The target was a bacterial SGNH hydrolase-type esterase domain-containing protein.

Target sequence: MLSWENEGKRVWKEKYAPRQAINLSIGGDRTEHIIWRLQNGGGFTKIKPEVVVLMIGTNNTGHFMQAPAEVAVGIKRILEIIGDQSPQTKVVLHGIFPRGRTEFDEKRLNNQAINQRIRRFADGKKVHGLNIGKVFLEPDSSLSAEIMPDTIHLSELVYQRWAEAIEPKLQEFGL

Starting nanobody, numbered sequentially along the chain: QVQLQESGGGLVQAGGSLRLSCAASGNPERHRVMGWYRQAPGKEREFVAAIIWNGNQFYADSVKGRFTISRDNAKNTVYLQMNSLKPEDTAVYYCASGSPEYWGQGTQVTVSS

The two are predicted to dock like this:
Amino acid sequence: MLSWENEGKRVWKEKYAPRQAINLSIGGDRTEHIIWRLQNGGGFTKIKPEVVVLMIGTNNTGHFMQAPAEVAVGIKRILEIIGDQSPQTKVVLHGIFPRGRTEFDEKRLNNQAINQRIRRFADGKKVHGLNIGKVFLEPDSSLSAEIMPDTIHLSELVYQRWAEAIEPKLQEFGL
Amino acid sequence: QVQLQESGGGLVQAGGSLRLSCAASGNPERHRVMGWYRQAPGKEREFVAAIIWNGNQFYADSVKGRFTISRDNAKNTVYLQMNSLKPEDTAVYYCASGSPEYWGQGTQVTVSS
């Protein structure tokens, strides 16, 4: 879960605001909330971004352990809507971050199952996969309190590591 | 007091099959995730497979397509069907549950060439 108003504020100000980035995320979003806003809130019908970075689904897991297949259908629908509204836009389909303390955590496992299903949506043309969640894990696959201190909010350290890990992909697209 | 009781290990020829079982005692809420780890001589314990109470299954890359995990929630029992066994699958297999905080004593699986 990304919070650009709190833990990610410094990273946003330094790295993404100068690139004319627009933050469309709302805390607690599930796939259906994104679909509704794209269809009813104007979406990309007027603003035509060059690239969209999309990471969604952790709240589908967190709120009610939604089945991975259903979450994947929702993500595919989001990709279809973006493609219809802004056909020239490239989407970086980002894997959902690991959560929970260990590799045995049910929410971590559910997110992994979603990630395995959605990776096939990447076609290397309009939809480009990116799954860098391993950069946050200790060698034993644990998530330390330094990275996720309250098991809900990501630390500023996580935002910094994410910014560093995604930078090559942004440069690949000329951003 | 939580106990995990494994069964089904043994000696099998390469290409063969074994089915492991693990019954967990105690409150079912302690066993929302159940799974298997294994440890070969001189190696660290490694993840093999896990299954959530809702039926979602997860596998290490080394066993995908060959092993199948399943569970019976009414019995608090997890199963590991191991097909197309290879000598490198030789290990002590440990049942695990929780986060994981509960472990069985292990059952030996030996795959001869």

Every structure and binding effect described here was computed rather than measured.

## Mutant 1: three CDRs

The combination G35->A/I52->G/S99->T was predicted to weaken binding. In the starting nanobody, G35 of CDR1 grazed target F104, I52 of CDR2 rested against target E106, and S99 of CDR3 made a backbone hydrogen bond to target T102. The mutant had no reliable pose, so no single swap could be blamed. The starting sequence remained the working design.

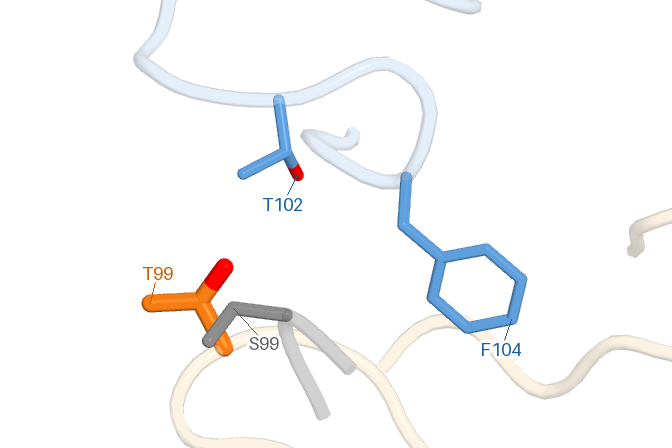
S99->T is overlaid on the earlier pose near target T102 and F104, with the old side chain gray, the new one orange and target residues blue. These views use one predicted model apiece and draw its polar contacts as dashes; a bond that most other predictions lack is treated as absent in the text.

## Mutant 2: CDR2 and CDR3

Q57->T/S99->N/P100->L was predicted to strengthen binding. Binder N99 both hydrogen-bonded to and packed against target T102. Where P100 had covered target F104, L100 also reached E103, and the binder's framework F47 came against F104 too. Position 57 made no lasting contact in either form. Fuller burial of the target's aromatic ring was a plausible explanation, although the swaps were not separated. This mutant became the working design.

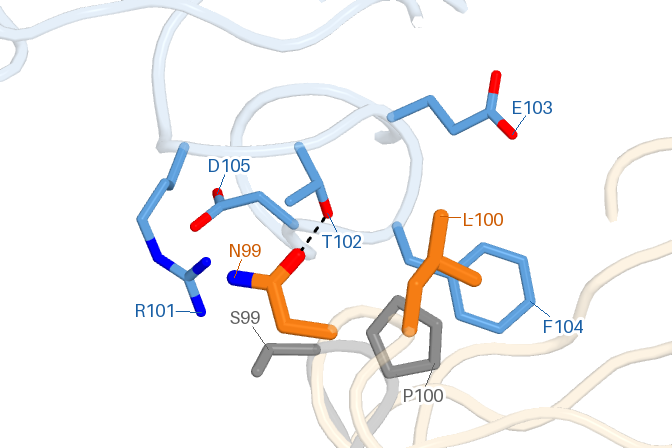
S99->N and P100->L are shown with target residues R101 to D105.

## Mutant 3: position 35

G35->S was computed to be strongly unfavorable and was dropped. The glycine had only brushed target F104, yet with serine no dependable pose emerged. A faint contact need not mean spare room: the missing side chain of glycine may have left space that the target's ring required.

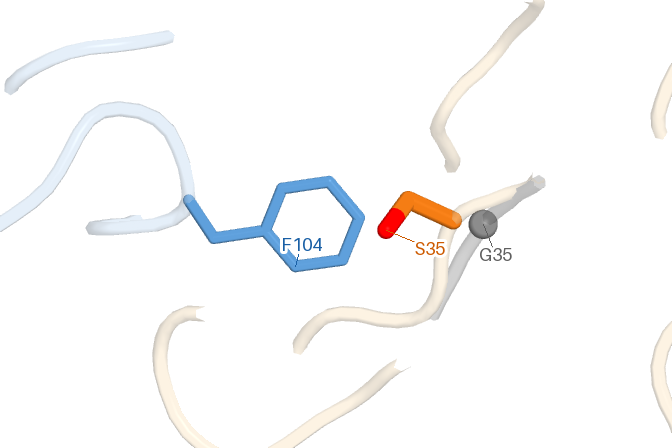
G35->S is overlaid on the earlier pose beside target F104.

## Mutant 4: position 97

The CDR3 swap S97->P was expected to reduce affinity sharply and was not kept. S97 lay at the fringe of target F104, and the mutant could not be placed with confidence. Proline restricts the backbone and removes its amide hydrogen, so it may have distorted the base of CDR3.

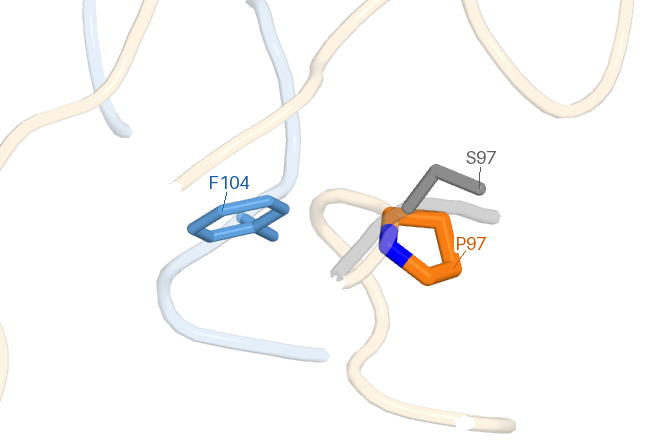
S97->P is overlaid on the earlier pose near target F104.

## Mutant 5: positions 52, 58 and 97

I52->L/F58->D/S97->A was predicted to be highly damaging. In the working design, I52 lay against target M65, E106 and L109, F58 covered target L109 and A113, and S97 skimmed target F104. No convincing pose remained, and the swaps were discarded. Putting a charged aspartate against a nonpolar patch was one possible cause, though it was not isolated.

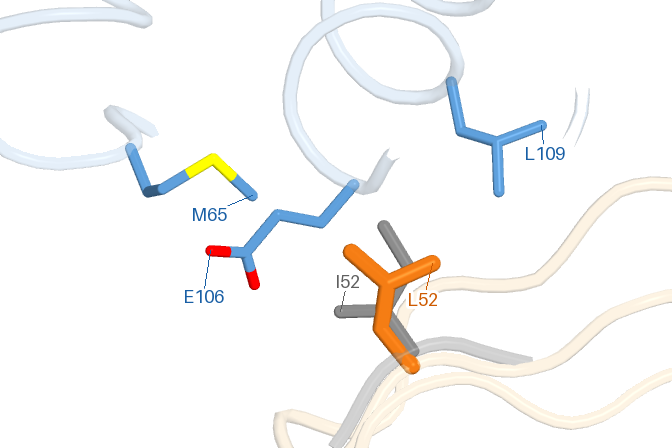
I52->L is overlaid on the earlier pose among target M65, E106 and L109.

## Mutant 6: CDR1

A large loss of affinity was expected for R32->L/G35->H, which was set aside. Binder R32 had formed a salt bridge with target E106, an interaction leucine cannot make. Histidine, meanwhile, put a ring next to target F104, where even serine had fared badly. With no trustworthy pose, the two effects could not be distinguished.

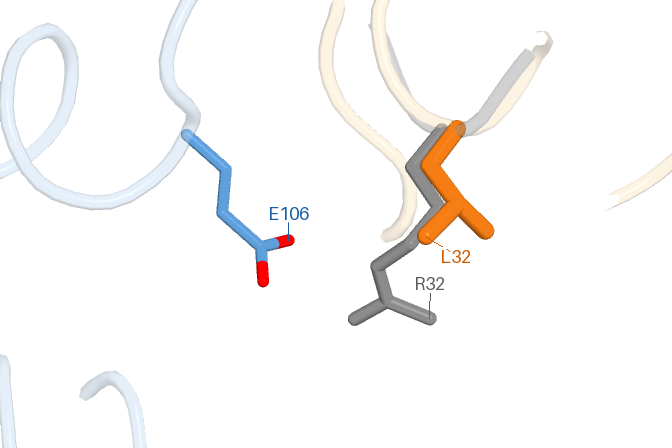
R32->L is overlaid on the earlier pose opposite target E106.

## Mutant 7: CDR2

I52->W/N56->V/F58->S was predicted to weaken binding severely, so the working design stood. Binder I52 and F58 had shared the packing on target L109, while N56 lightly touched target P68 and N110. The mutant found no settled pose. Tryptophan may have crowded one side of L109 while serine uncovered the other.

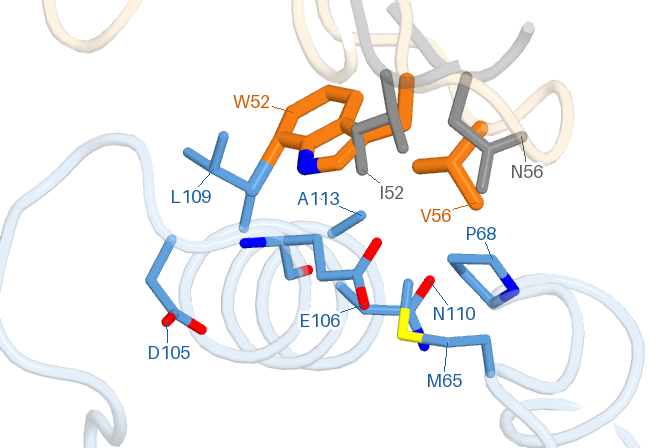
I52->W and N56->V are shown with target residues including M65, P68, E106, L109 and N110.

## Mutant 8: position 58

On its own, F58->G was computed to be unfavorable and was not adopted. The phenylalanine had covered target L109 and A113, whereas glycine scarcely reached L109. The changes spread: binder V33 left L109, N99 lost its hydrogen bond to target T102, and F47 traded target F104 for E103. The ring therefore appeared both to bury nonpolar surface and to steady the rest of the interface.

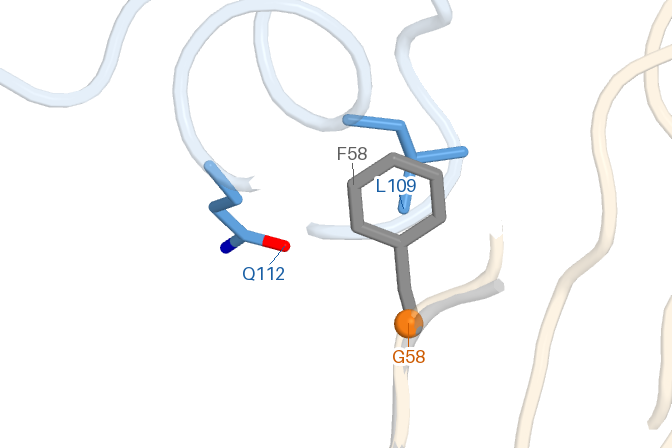
F58->G is shown near target L109 and Q112, with the old binder overlaid on the new pose.

## Mutant 9: position 100

L100->G was predicted to be very damaging and was rejected. The leucine had packed against target E103 and F104, and without it no credible pose was found. Glycine offers no side chain to cover the ring and also loosens the backbone, either of which could have mattered.

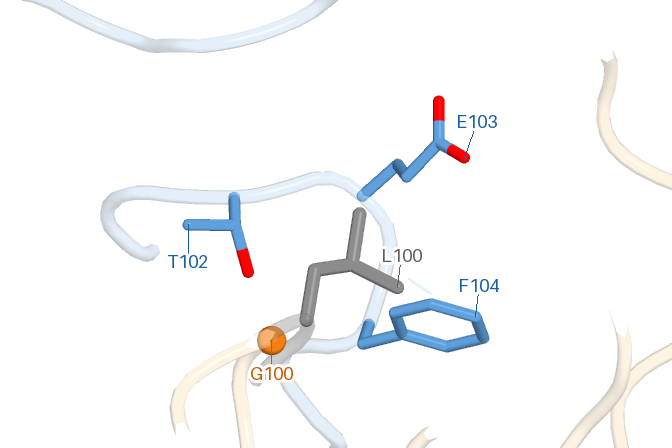
L100->G is shown beside target T102, E103 and F104.

## Mutant 10: positions 58 and 99

The pair F58->S/N99->L was expected to reduce affinity greatly and went no further. Serine removed the binder's ring from target L109 and A113, and leucine removed the polar amide from the position that had hydrogen-bonded to target T102. Both losses were plausible causes, but the pose was too uncertain to tell them apart.

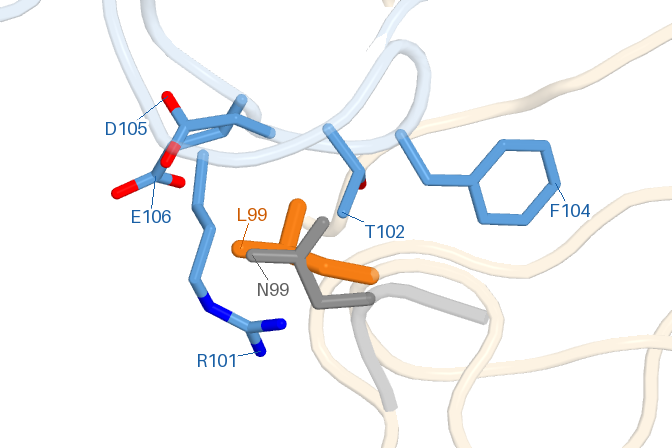
N99->L is overlaid on the earlier pose near target R101, T102 and F104 to E106.

## Mutant 11: positions 32, 96 and 99

R32->Y/A96->V/N99->S was computed to be highly unfavorable, leaving the working design unchanged. The original residues had supplied the salt bridge to target E106, packing on target F104 and the hydrogen bond to target T102, respectively. The mutant lacked a reliable pose. Valine may have been too bulky beside F104, but the lost charge and the shorter side chain at 99 were also candidates.

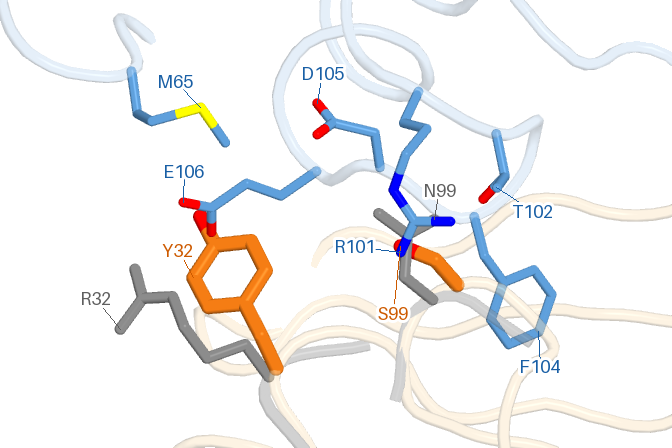
N99->S and R32->Y are overlaid on the earlier pose with target residues including M65, T102, F104 and E106.

## Mutant 12: position 100

For L100->W, binding was predicted to weaken greatly, and leucine was retained. Its packing on target E103 and F104 gave way to no well-defined pose. Since glycine had also fared poorly, the site seemed to need a side chain of suitable size and shape, with the broad, rigid indole probably too large.

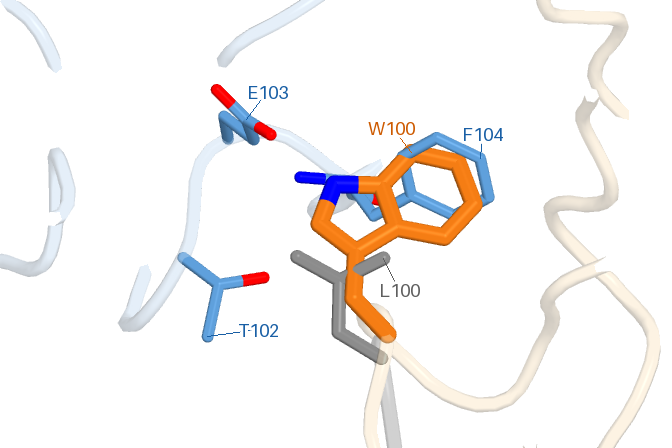
L100->W is overlaid on the earlier pose beside target T102, E103 and F104.

## Mutant 13: positions 57, 99 and 100

T57->Q/N99->S/L100->G was predicted to be severely damaging and was abandoned. Binder T57 had made no persistent contact, whereas N99 and L100 had held the target loop from T102 to F104. No dependable pose survived. L100->G had done comparable harm alone, so the result said little about the two reversions to starting residues.

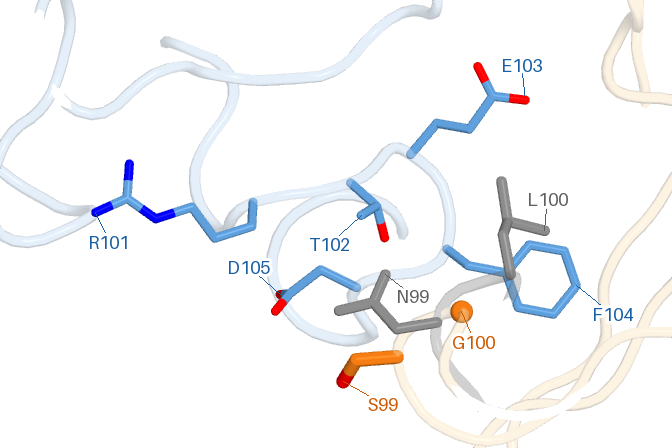
N99->S and L100->G are shown with target residues R101 to D105.

## Mutant 14: positions 29 and 56

E29->R/N56->D was expected to enhance affinity. In CDR2, N56 had only grazed target P68 and N110, but D56 packed against target A113 and formed a salt bridge with R117. Binder F58 also reached target Q112, and F47 reached E103, while I52 left target M65 and N99 let go of T102.

Aspartate is about the size of asparagine but adds a charge complementary to arginine, which made the salt bridge the likeliest explanation. Position 29 of CDR1 had no stable contact before or after, yet a contribution from its charge reversal could not be excluded. Both swaps entered the working design.

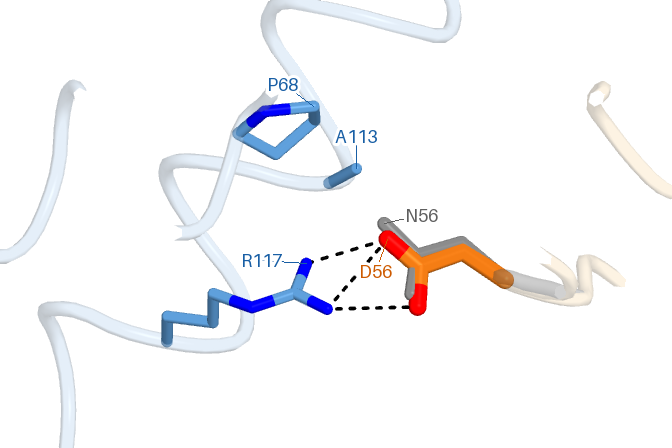
N56->D is shown with target P68, A113 and R117, the old binder overlaid on the new pose.

## Mutant 15: positions 35, 56 and 100

G35->L/D56->W/L100->F was computed to be strongly unfavorable and was not carried forward. Binder L35 did pack against target F104, but in a shifted pose. W56 gave up target A113 and R117 to lie on M65, Q66 and A67, and F100 lost the hold that leucine had on F104.

Elsewhere, the binder's framework R45 formed a salt bridge with target E103, and its F47 and A50 met target L109, but V33 was pulled away from target F104, E106 and L109. The larger side chains apparently forced a new fit whose contacts did not make up for those lost.

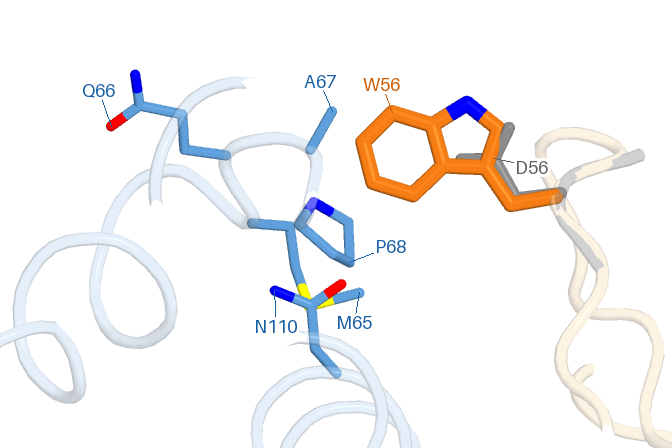
D56->W is shown near target M65 to P68 and N110, with the old binder overlaid on the new pose.

## Mutant 16: position 52

The single swap I52->L was predicted to be advantageous, and it joined the working design. Both residues packed against target L109, so the contacts did not explain the gain. Leucine branches farther from the backbone and may have fitted more comfortably. The result suggested that the harm in mutant 5 had come from the accompanying swaps, although the background also differed.

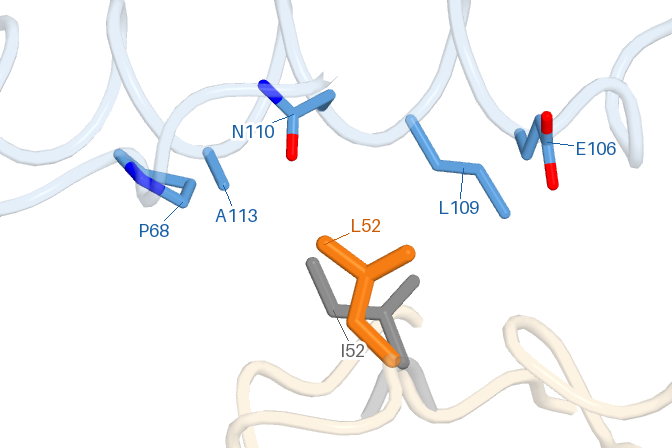
I52->L is shown among target P68, E106, L109, N110 and A113.

## The resulting design

Mutant 16 was the best design overall, differing from the start by E29->R/I52->L/N56->D/Q57->T/S99->N/P100->L. It was predicted to bind far more strongly than the starting nanobody, with an interface modelled at moderate confidence.

Final sequence: QVQLQESGGGLVQAGGSLRLSCAASGNPRRHRVMGWYRQAPGKEREFVAAILWNGDTFYADSVKGRFTISRDNAKNTVYLQMNSLKPEDTAVYYCASGNLEYWGQGTQVTVSS

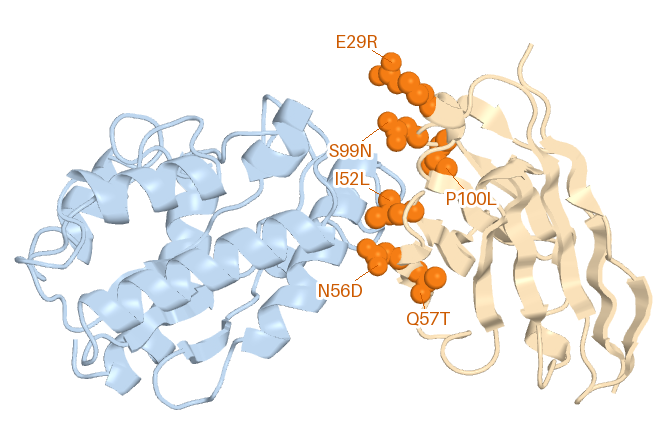
The whole final complex is shown with the target pale blue, the binder pale orange and the side chains that differ from the start as orange spheres.

The predictions favored close, nonpolar packing around two target residues. Target F104, in a loop, was surrounded by binder V33, Y37, F47, A50, A96 and L100. Target L109, on a helix, was covered by binder V33, L52 and F58, whose ring extended over target Q112 and A113. Leucine was the preferred side chain at 52 and 100, and a large hydrophobic one appeared necessary at 58.

Polar contacts complemented this packing: an acidic binder residue at 56 paired with target R117, binder Y37 hydrogen-bonded to target E103, and binder N99 ended up bonded to the backbone of target E106. Binder R32 finished against target M65, so its earlier salt bridge with E106 did not appear essential.

On the binder, the predictions argued against adding a side chain at G35, placing proline at 97, stripping the ring from 58, and making 100 either very small or very bulky. They favored modest changes that matched local shape and charge while leaving room for the target's F104.